Side-chain variants of a minibinder against the Myroides mRNA interferase MazF

The site on the mRNA interferase MazF from Myroides posed a problem of mixed chemistry: a binder had to cover nonpolar side chains on a set of strands while accommodating the charged residues and loop backbone around them. Every structure and binding outcome described here was predicted computationally, and none was measured.

Target sequence: MEYKQRDLVLVKFPFTDLTGFKVRPALIISNSSVNKSNDYLIMMITTQHIGDSFGIEFDNDYLTTPLKPPITKAYIYTKKLALLDKTIIHKKISALKNLSKFQNIIEQHISSITLEED

Starting minibinder, 68 residues: QPPRPPTEAELEETERRFLEAAANGSAWDFLFFQAANKDSPAGKVRERDPRYQALLQKMMRRADELKQ

Backbone model:
């Protein structure tokens, strides 16, 4: 496995013109049971505030390697998921070190897929 | 108040800041933050600017060459 759970990565965005590619920031949330086949489940990252309660805020203090220039406020968008082949991942940048924060991210996503009650 | 395309001076400042980050070994950190901001009001307009896209491709190529 080249990448692991809680890695912060840049993923390739589909190329729509002839001049290059675009990247988007993401958090790998899948564990080794998924990742062993070089498939990675990710959540999208944005600096734009998320008003629908499915954003979890983080900053440099939560990262194994703080970014320079620092992230002062960003959000993991816990309902924007994708399953990606390893070749779509362009670069690992850092990782989320705080396990409590990571657990909260997962629980927020899970809350959106529980059985709906009447 | 409405967001507008970047000026030439703003594009030059973006490249200068990238080069500072690259000199400190953090070229992809800078580009991560650029990518994370694409959905902001200013980011959306900037993303549509072909001069910015050319600069972005140049910066990404340089970051890959530096292996940072």
């Amino acid at each position: 496995m080249e990448y692991k759970q809680r890695d912060l990565v840049l993923v390739k965005f589909p190329f729509t013109d002839l001049t290059g590619f675009k990247v988007r920031p993401a958090l790998i949330i899948s564990n080794s049971s998924v990742n062993k086949s070089n498939d990675y489940l990710i959540m999208m990252i944005t600096t734009q505030h998320i008003g629908d309660s499915f954003g979890i805020e983080f900053d440099n203090d939560y990262l194994t390697t703080p970014l320079k220039p620092p992230i002062t406020k960003a959000y993991i968008y816990t309902k924007k998921l994708a399953l990606l082949d390893k070749t779509i991942i362009h670069k690992k940048i850092s990782a989320l070190k705080n396990l409590s924060k990571f657990q909260n991210i997962i629980e927020q996503h899970i809350s959106s897929i529980t059985l709906e009650e009447d | 108040q409405p967001p507008r395309p970047p000026t030439e001076a703003e594009l030059e400042e973006t490249e200068r800041r990238f080069l500072e980050a690259a000199a400190n070994g953090s070229a992809w950190d800078f580009l991560f933050f650029q990518a994370a901001n694409k959905d902001s009001p200013a980011g959306k307009v900037r993303e549509r600017d072909p001069r910015y896209q050319a600069l972005l491709q140049k910066m990404m190529r340089r970051a890959d060459e530096l292996k940072q």

In the starting model, binder helix 2 set Trp28 and Phe32 against a target patch that included Leu10 and Ile93, while binder helix 4 ran past target Phe21 and His90. Each step edited the parent, meaning the best design up to that point.

When S26N was introduced into the starting design, predicted binding was essentially unchanged. Binder Ser26, in helix 2, had rested against target Lys68 and hydrogen-bonded to its backbone, whereas asparagine only grazed it. That bond therefore appeared dispensable. The parent was retained.

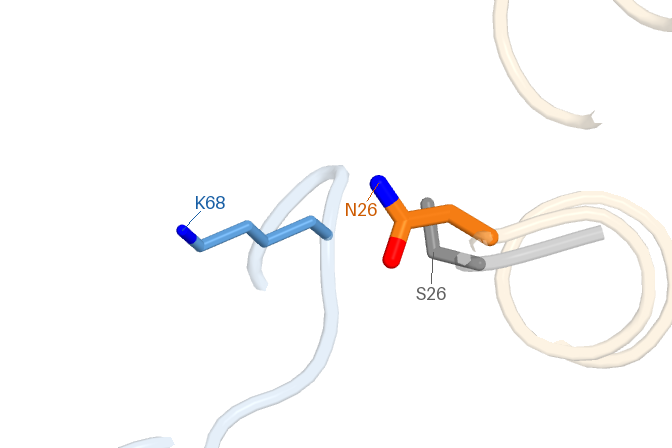
Binder edit S26N beside target Lys68, with the old side chain in gray, the new one in orange and the target in blue. Each close-up shows one of several predicted models, with close polar atoms joined by dashes; a bond that most other predictions lack is treated as absent in the text.

The pair F32Y and A35M was predicted to be strongly destabilizing for binding. In binder helix 2, Phe32 had sat among target Leu8, Leu10, Pro25, Leu67, Ile71 and Ile93, and Ala35 against target Val23 and Pro25. The variant could not be placed reliably. A buried hydroxyl or an oversized methionine could have been responsible, but their effects were not separated.

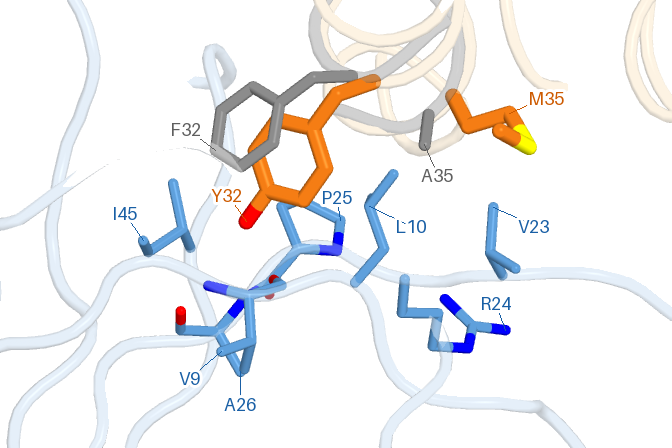
F32Y and A35M laid onto the parent's pose, near target Leu10, Val23, Pro25 and Ile45.

Given D29T, the binder was expected to bind far worse. Binder Asp29, in helix 2, had lain against target Leu67 and Lys68 and hydrogen-bonded to the Lys68 backbone. No dependable binding mode emerged with threonine, whose branched, uncharged side chain may have fitted this loop poorly.

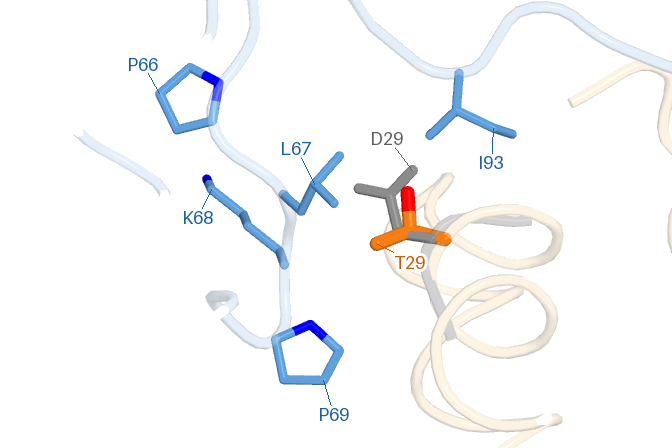
D29T beside the target loop from Pro66 to Pro69.

A35I seemed to diminish predicted affinity. The methyl group of binder Ala35 had fitted against target Val23 and Pro25, and with isoleucine the arrangement of the complex became uncertain. This suggested little room at position 35, consistent with the earlier variant containing methionine.

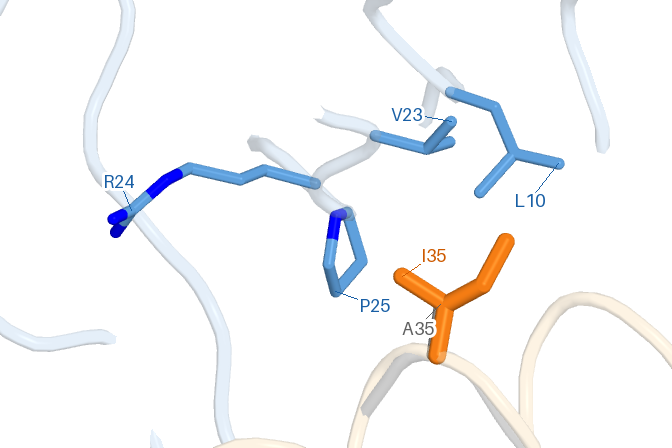
A35I with target Leu10, Val23, Arg24 and Pro25.

Computed binding after K67Y was much stronger, and this variant became the parent. Binder Lys67, in helix 4, had made no persistent target contact, and tyrosine only brushed target Lys91. Elsewhere, binder Glu47 gained a salt bridge to target Arg24, binder Ala35 met the same arginine, and binder Arg48 reached target Phe15, while binder Asn37 and Gln57 lost contacts. The ring's own contact hardly explained the gain, which may have reflected removal of a positive charge near target Lys91 and a resettling of the interface.

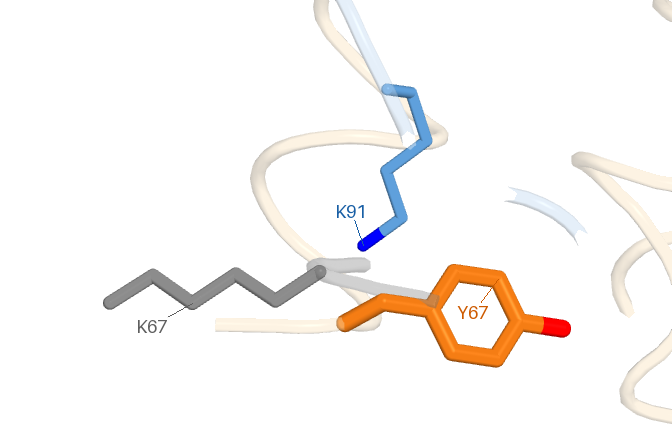
K67Y beside target Lys91.

Together, D29K and L56K probably impaired binding severely, according to the prediction. Binder Asp29 had engaged target Leu67 and the Lys68 backbone, and binder Leu56, in helix 4, had leaned on target Phe21. The variant had no trustworthy pose. Either the charge reversal near a target lysine or the new charge against an aromatic ring could have been costly.

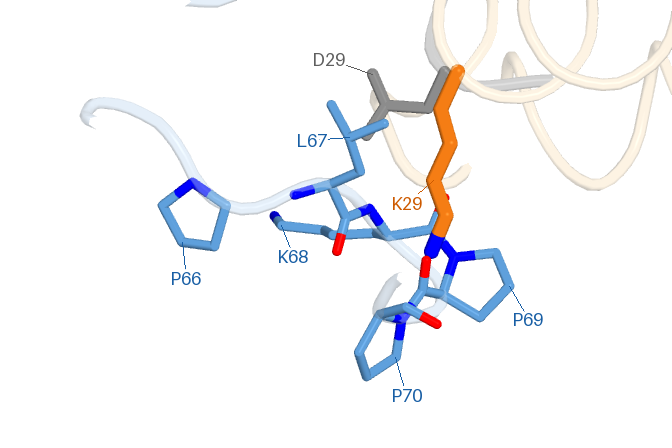
D29K laid onto the parent's pose, beside target residues Pro66 to Pro70.

When S26N was introduced into the parent carrying Tyr67, modelled binding stayed about the same. Serine and asparagine both lay against target Lys68, so the amide seemed to offer nothing extra, and serine was kept.

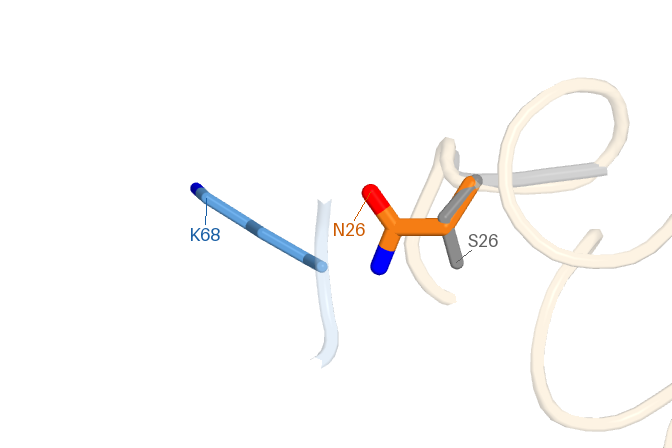
S26N next to target Lys68.

F33Y was predicted to be neutral for binding. Binder Phe33, in helix 2, had contacted target Leu67, Pro69 and Ile71. Tyrosine preserved these contacts and added hydrogen bonds to the backbone of target Pro69, Pro70 and Ile71. The bonds may only have repaid the cost of taking polar groups out of water, and the edit was not carried forward.

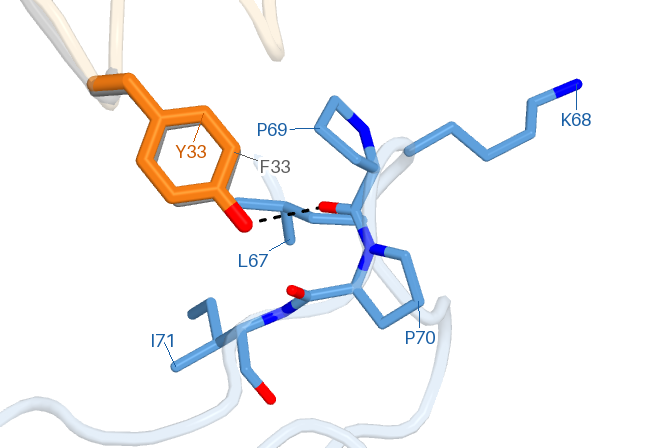
F33Y against the target loop from Leu67 to Ile71.

With F32I, the binder was expected to bind the target worse. In this parent, binder Phe32 reached target Leu8, Leu10, Pro25, Ile45, Leu67 and Ile93, of which isoleucine retained only Pro25 and Ile93. Binder Trp28 and Ala35 also lost some packing. Hydrophobic character alone appeared insufficient without the reach and shape of the phenyl ring.

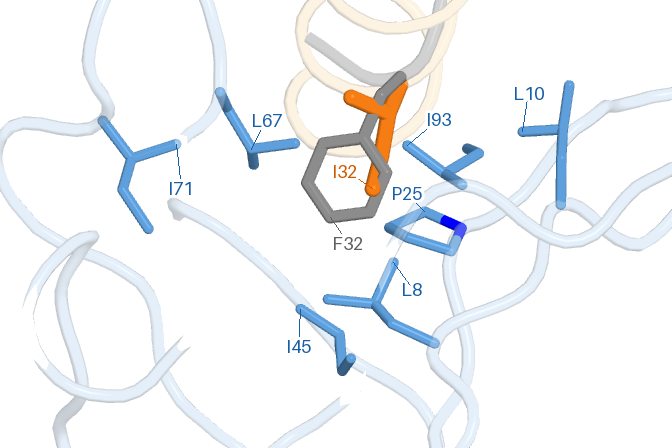
F32I among target Leu8, Leu10, Pro25, Ile45, Leu67, Ile71 and Ile93.

L56F seemed to leave computed affinity intact. Binder Leu56 had touched target Phe21, whereas phenylalanine met target Val23. Some contacts elsewhere disappeared, including a hydrogen bond from binder Gln53 to the target Phe21 backbone. The larger side chain apparently traded interactions without net benefit, and leucine stayed.

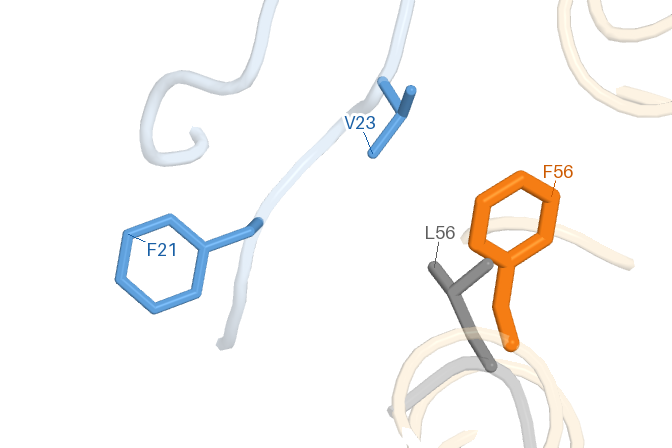
L56F with target Phe21 and Val23.

Predicted binding after R48A was about the same. Binder Arg48, in helix 3, had lain on target Phe15 and formed a salt bridge with target Asp17. Alanine scarcely reached that phenylalanine, while binder Glu47 gained a hydrogen bond to the target Val23 backbone. The salt bridge seemed either minor or compensated, and the parent was unchanged.

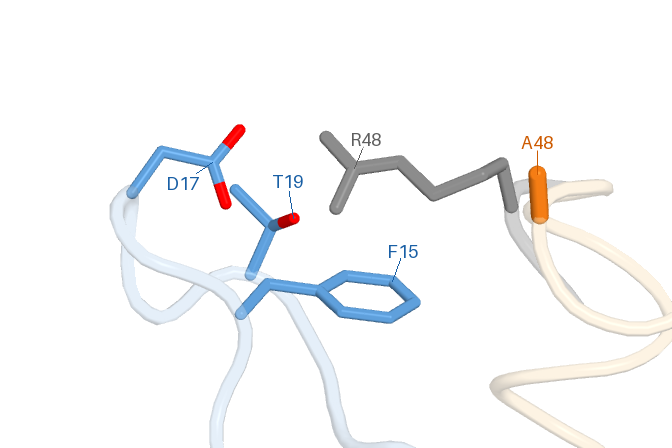
R48A near target Phe15, Asp17 and Thr19.

E47R probably impaired binding, by a large predicted margin. Binder Glu47, also in helix 3, had contacted target Lys22 and paired with target Arg24, and the arginine variant found no convincing placement. Reversing the charge beside these basic residues plausibly turned attraction into repulsion.

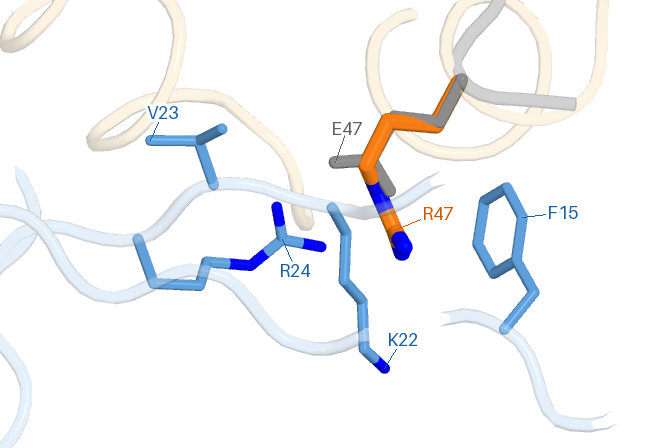
E47R laid onto the parent's pose, near target Phe15, Lys22, Val23 and Arg24.

When W28Y and E47W were introduced together, predicted binding was greatly weakened. Binder Trp28 had spanned target Leu10, His90, Lys91 and Ile93, and binder Glu47 had supplied the salt bridge to target Arg24. The variant's pose was too uncertain to interpret. The smaller ring at position 28, the replacement of an acid by a bulky ring at 47, or both could have accounted for the loss.

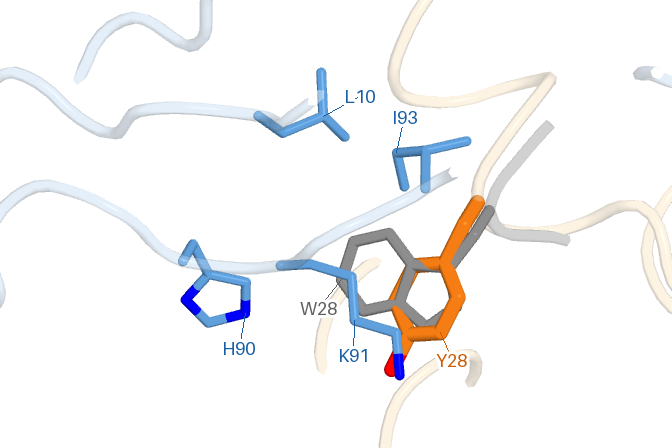
W28Y laid onto the parent's pose, among target Leu10, His90, Lys91 and Ile93.

The combination of F33Q and Y67D was predicted to be stabilizing for binding, and both edits passed into the new parent. Binder Gln33 gave up the ring's packing against target Leu67 and Pro69, but stayed against target Ile71 and hydrogen-bonded to the Pro69 backbone. Binder Asp67 formed a salt bridge with target Lys91, which tyrosine had only skimmed. The progression from basic to neutral to acidic at position 67 fitted an electrostatic explanation, although neither edit was tested alone.

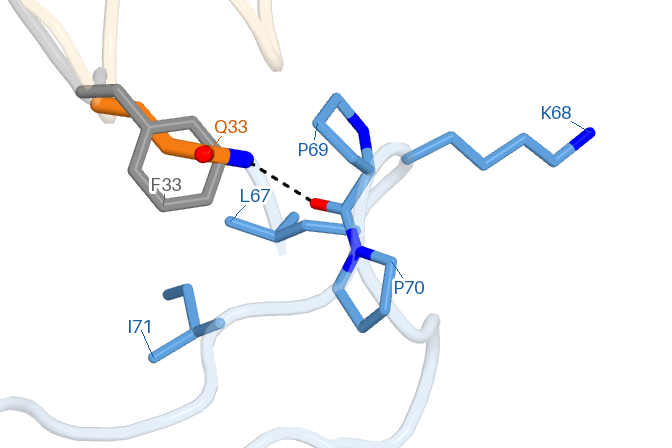
F33Q beside target residues Leu67 to Ile71.

Given N37D, the binder was expected to bind about as well as its parent. Binder Asn37, in helix 2, had hydrogen-bonded to target Thr47, and aspartate did likewise. Side chains of such similar shape appeared interchangeable in this role, and asparagine was retained.

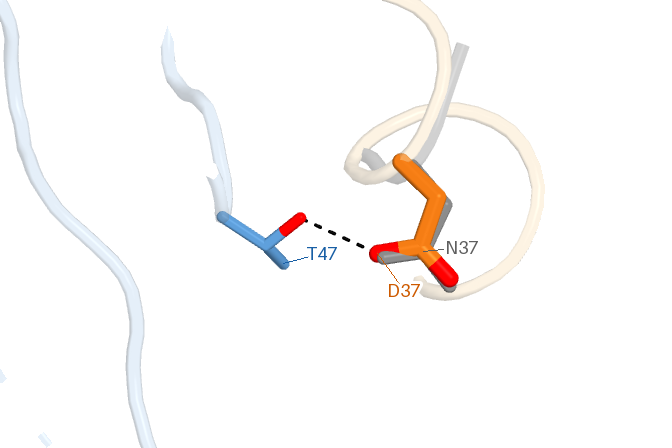
N37D beside target Thr47.

S26N, made in the parent carrying Gln33 and Asp67, seemed to leave predicted affinity intact. Serine's contact with target Lys68 dwindled to a glancing one with asparagine. The exchange thus appeared tolerated in each background tried, and it was again not adopted.

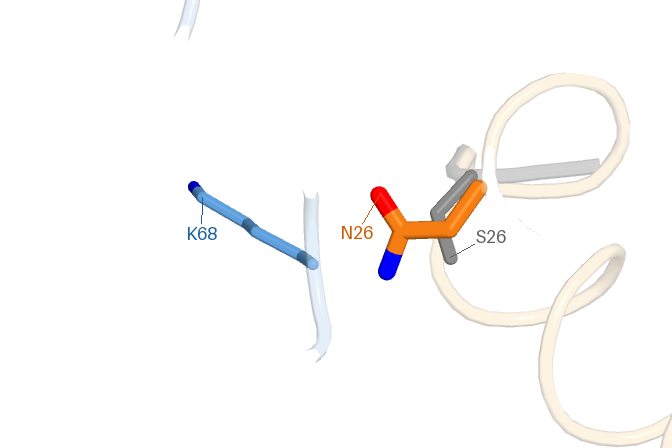
S26N with target Lys68.

Modelled binding after K38A was stronger, and the variant became the parent. Binder Lys38, in helix 2, had pressed against target Arg24, bringing like charges close together. Alanine made only marginal contact with target Val23 and Arg24, so the benefit most likely came from relief of repulsion.

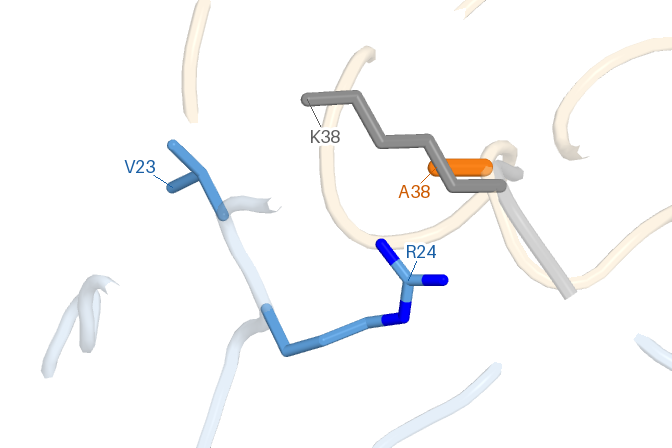
K38A near target Val23 and Arg24.

W28I probably impaired binding, as judged by the prediction. Isoleucine still met target Lys91 and Ile93 but lost the contacts that binder Trp28 had made with target Leu10 and His90. Binder Ala36 gained packing against target Pro25, and binder Asp64 a salt bridge to target Lys91, but these apparently did not make up for the broad indole ring. Tryptophan was kept.

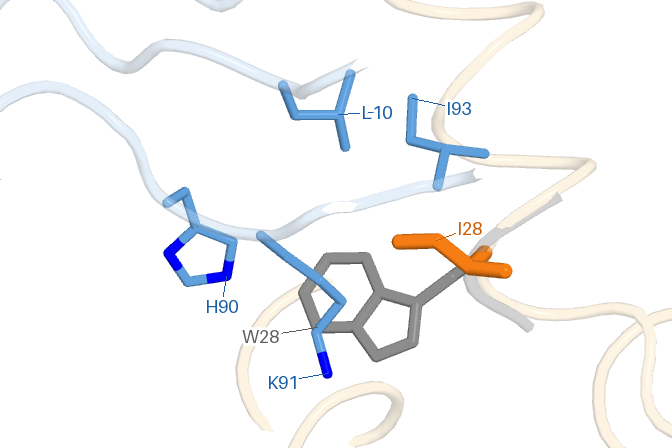
W28I among target Leu10, His90, Lys91 and Ile93.

The best design overall was the parent obtained at the K38A step. It differed from the start by F33Q, K38A and K67D, had a confidently modelled interface, and was predicted to bind far better than the starting design.

Final sequence: QPPRPPTEAELEETERRFLEAAANGSAWDFLFQQAANADSPAGKVRERDPRYQALLQKMMRRADELDQ

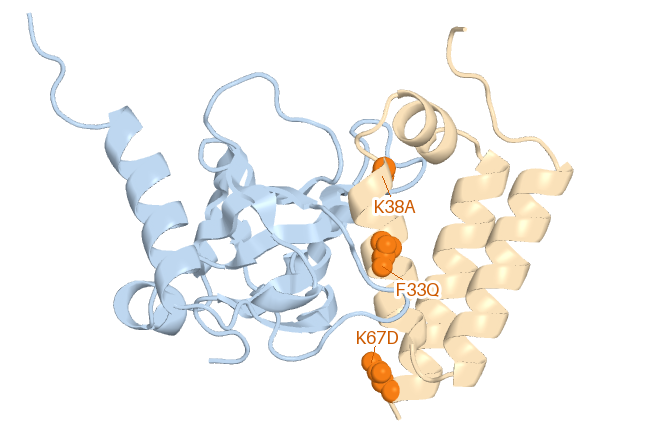
The whole final complex, with the target in pale blue, the binder in pale orange and the side chains that differ from the start as orange spheres.

Overall, the predictions favored an interface carried by binder helix 2, with Trp28 and Phe32 covering the nonpolar strand surface, a small Ala35 against target Val23 and Pro25, and Asp29 at the backbone of target Lys68. Binder Ala36 and Asn37 hydrogen-bonded to target Thr47, and binder Leu56 and Met60 added nonpolar contact with target Phe21. Around this core, the predictions favored side chains compatible with the target's positive charges: glutamate at binder position 47 and alanine at 38 near target Arg24, and a neutral or acidic residue at binder position 67 near target Lys91, the aspartate having been tested only alongside binder Gln33.

Binder positions 26, 37, 48 and 56 tolerated the single edits tried, and added hydrogen bonds did not by themselves ensure a gain. The predictions argued against replacing either core aromatic residue with isoleucine, enlarging binder Ala35, giving up binder Asp29, or placing positive charge beside target Arg24 or Lys91.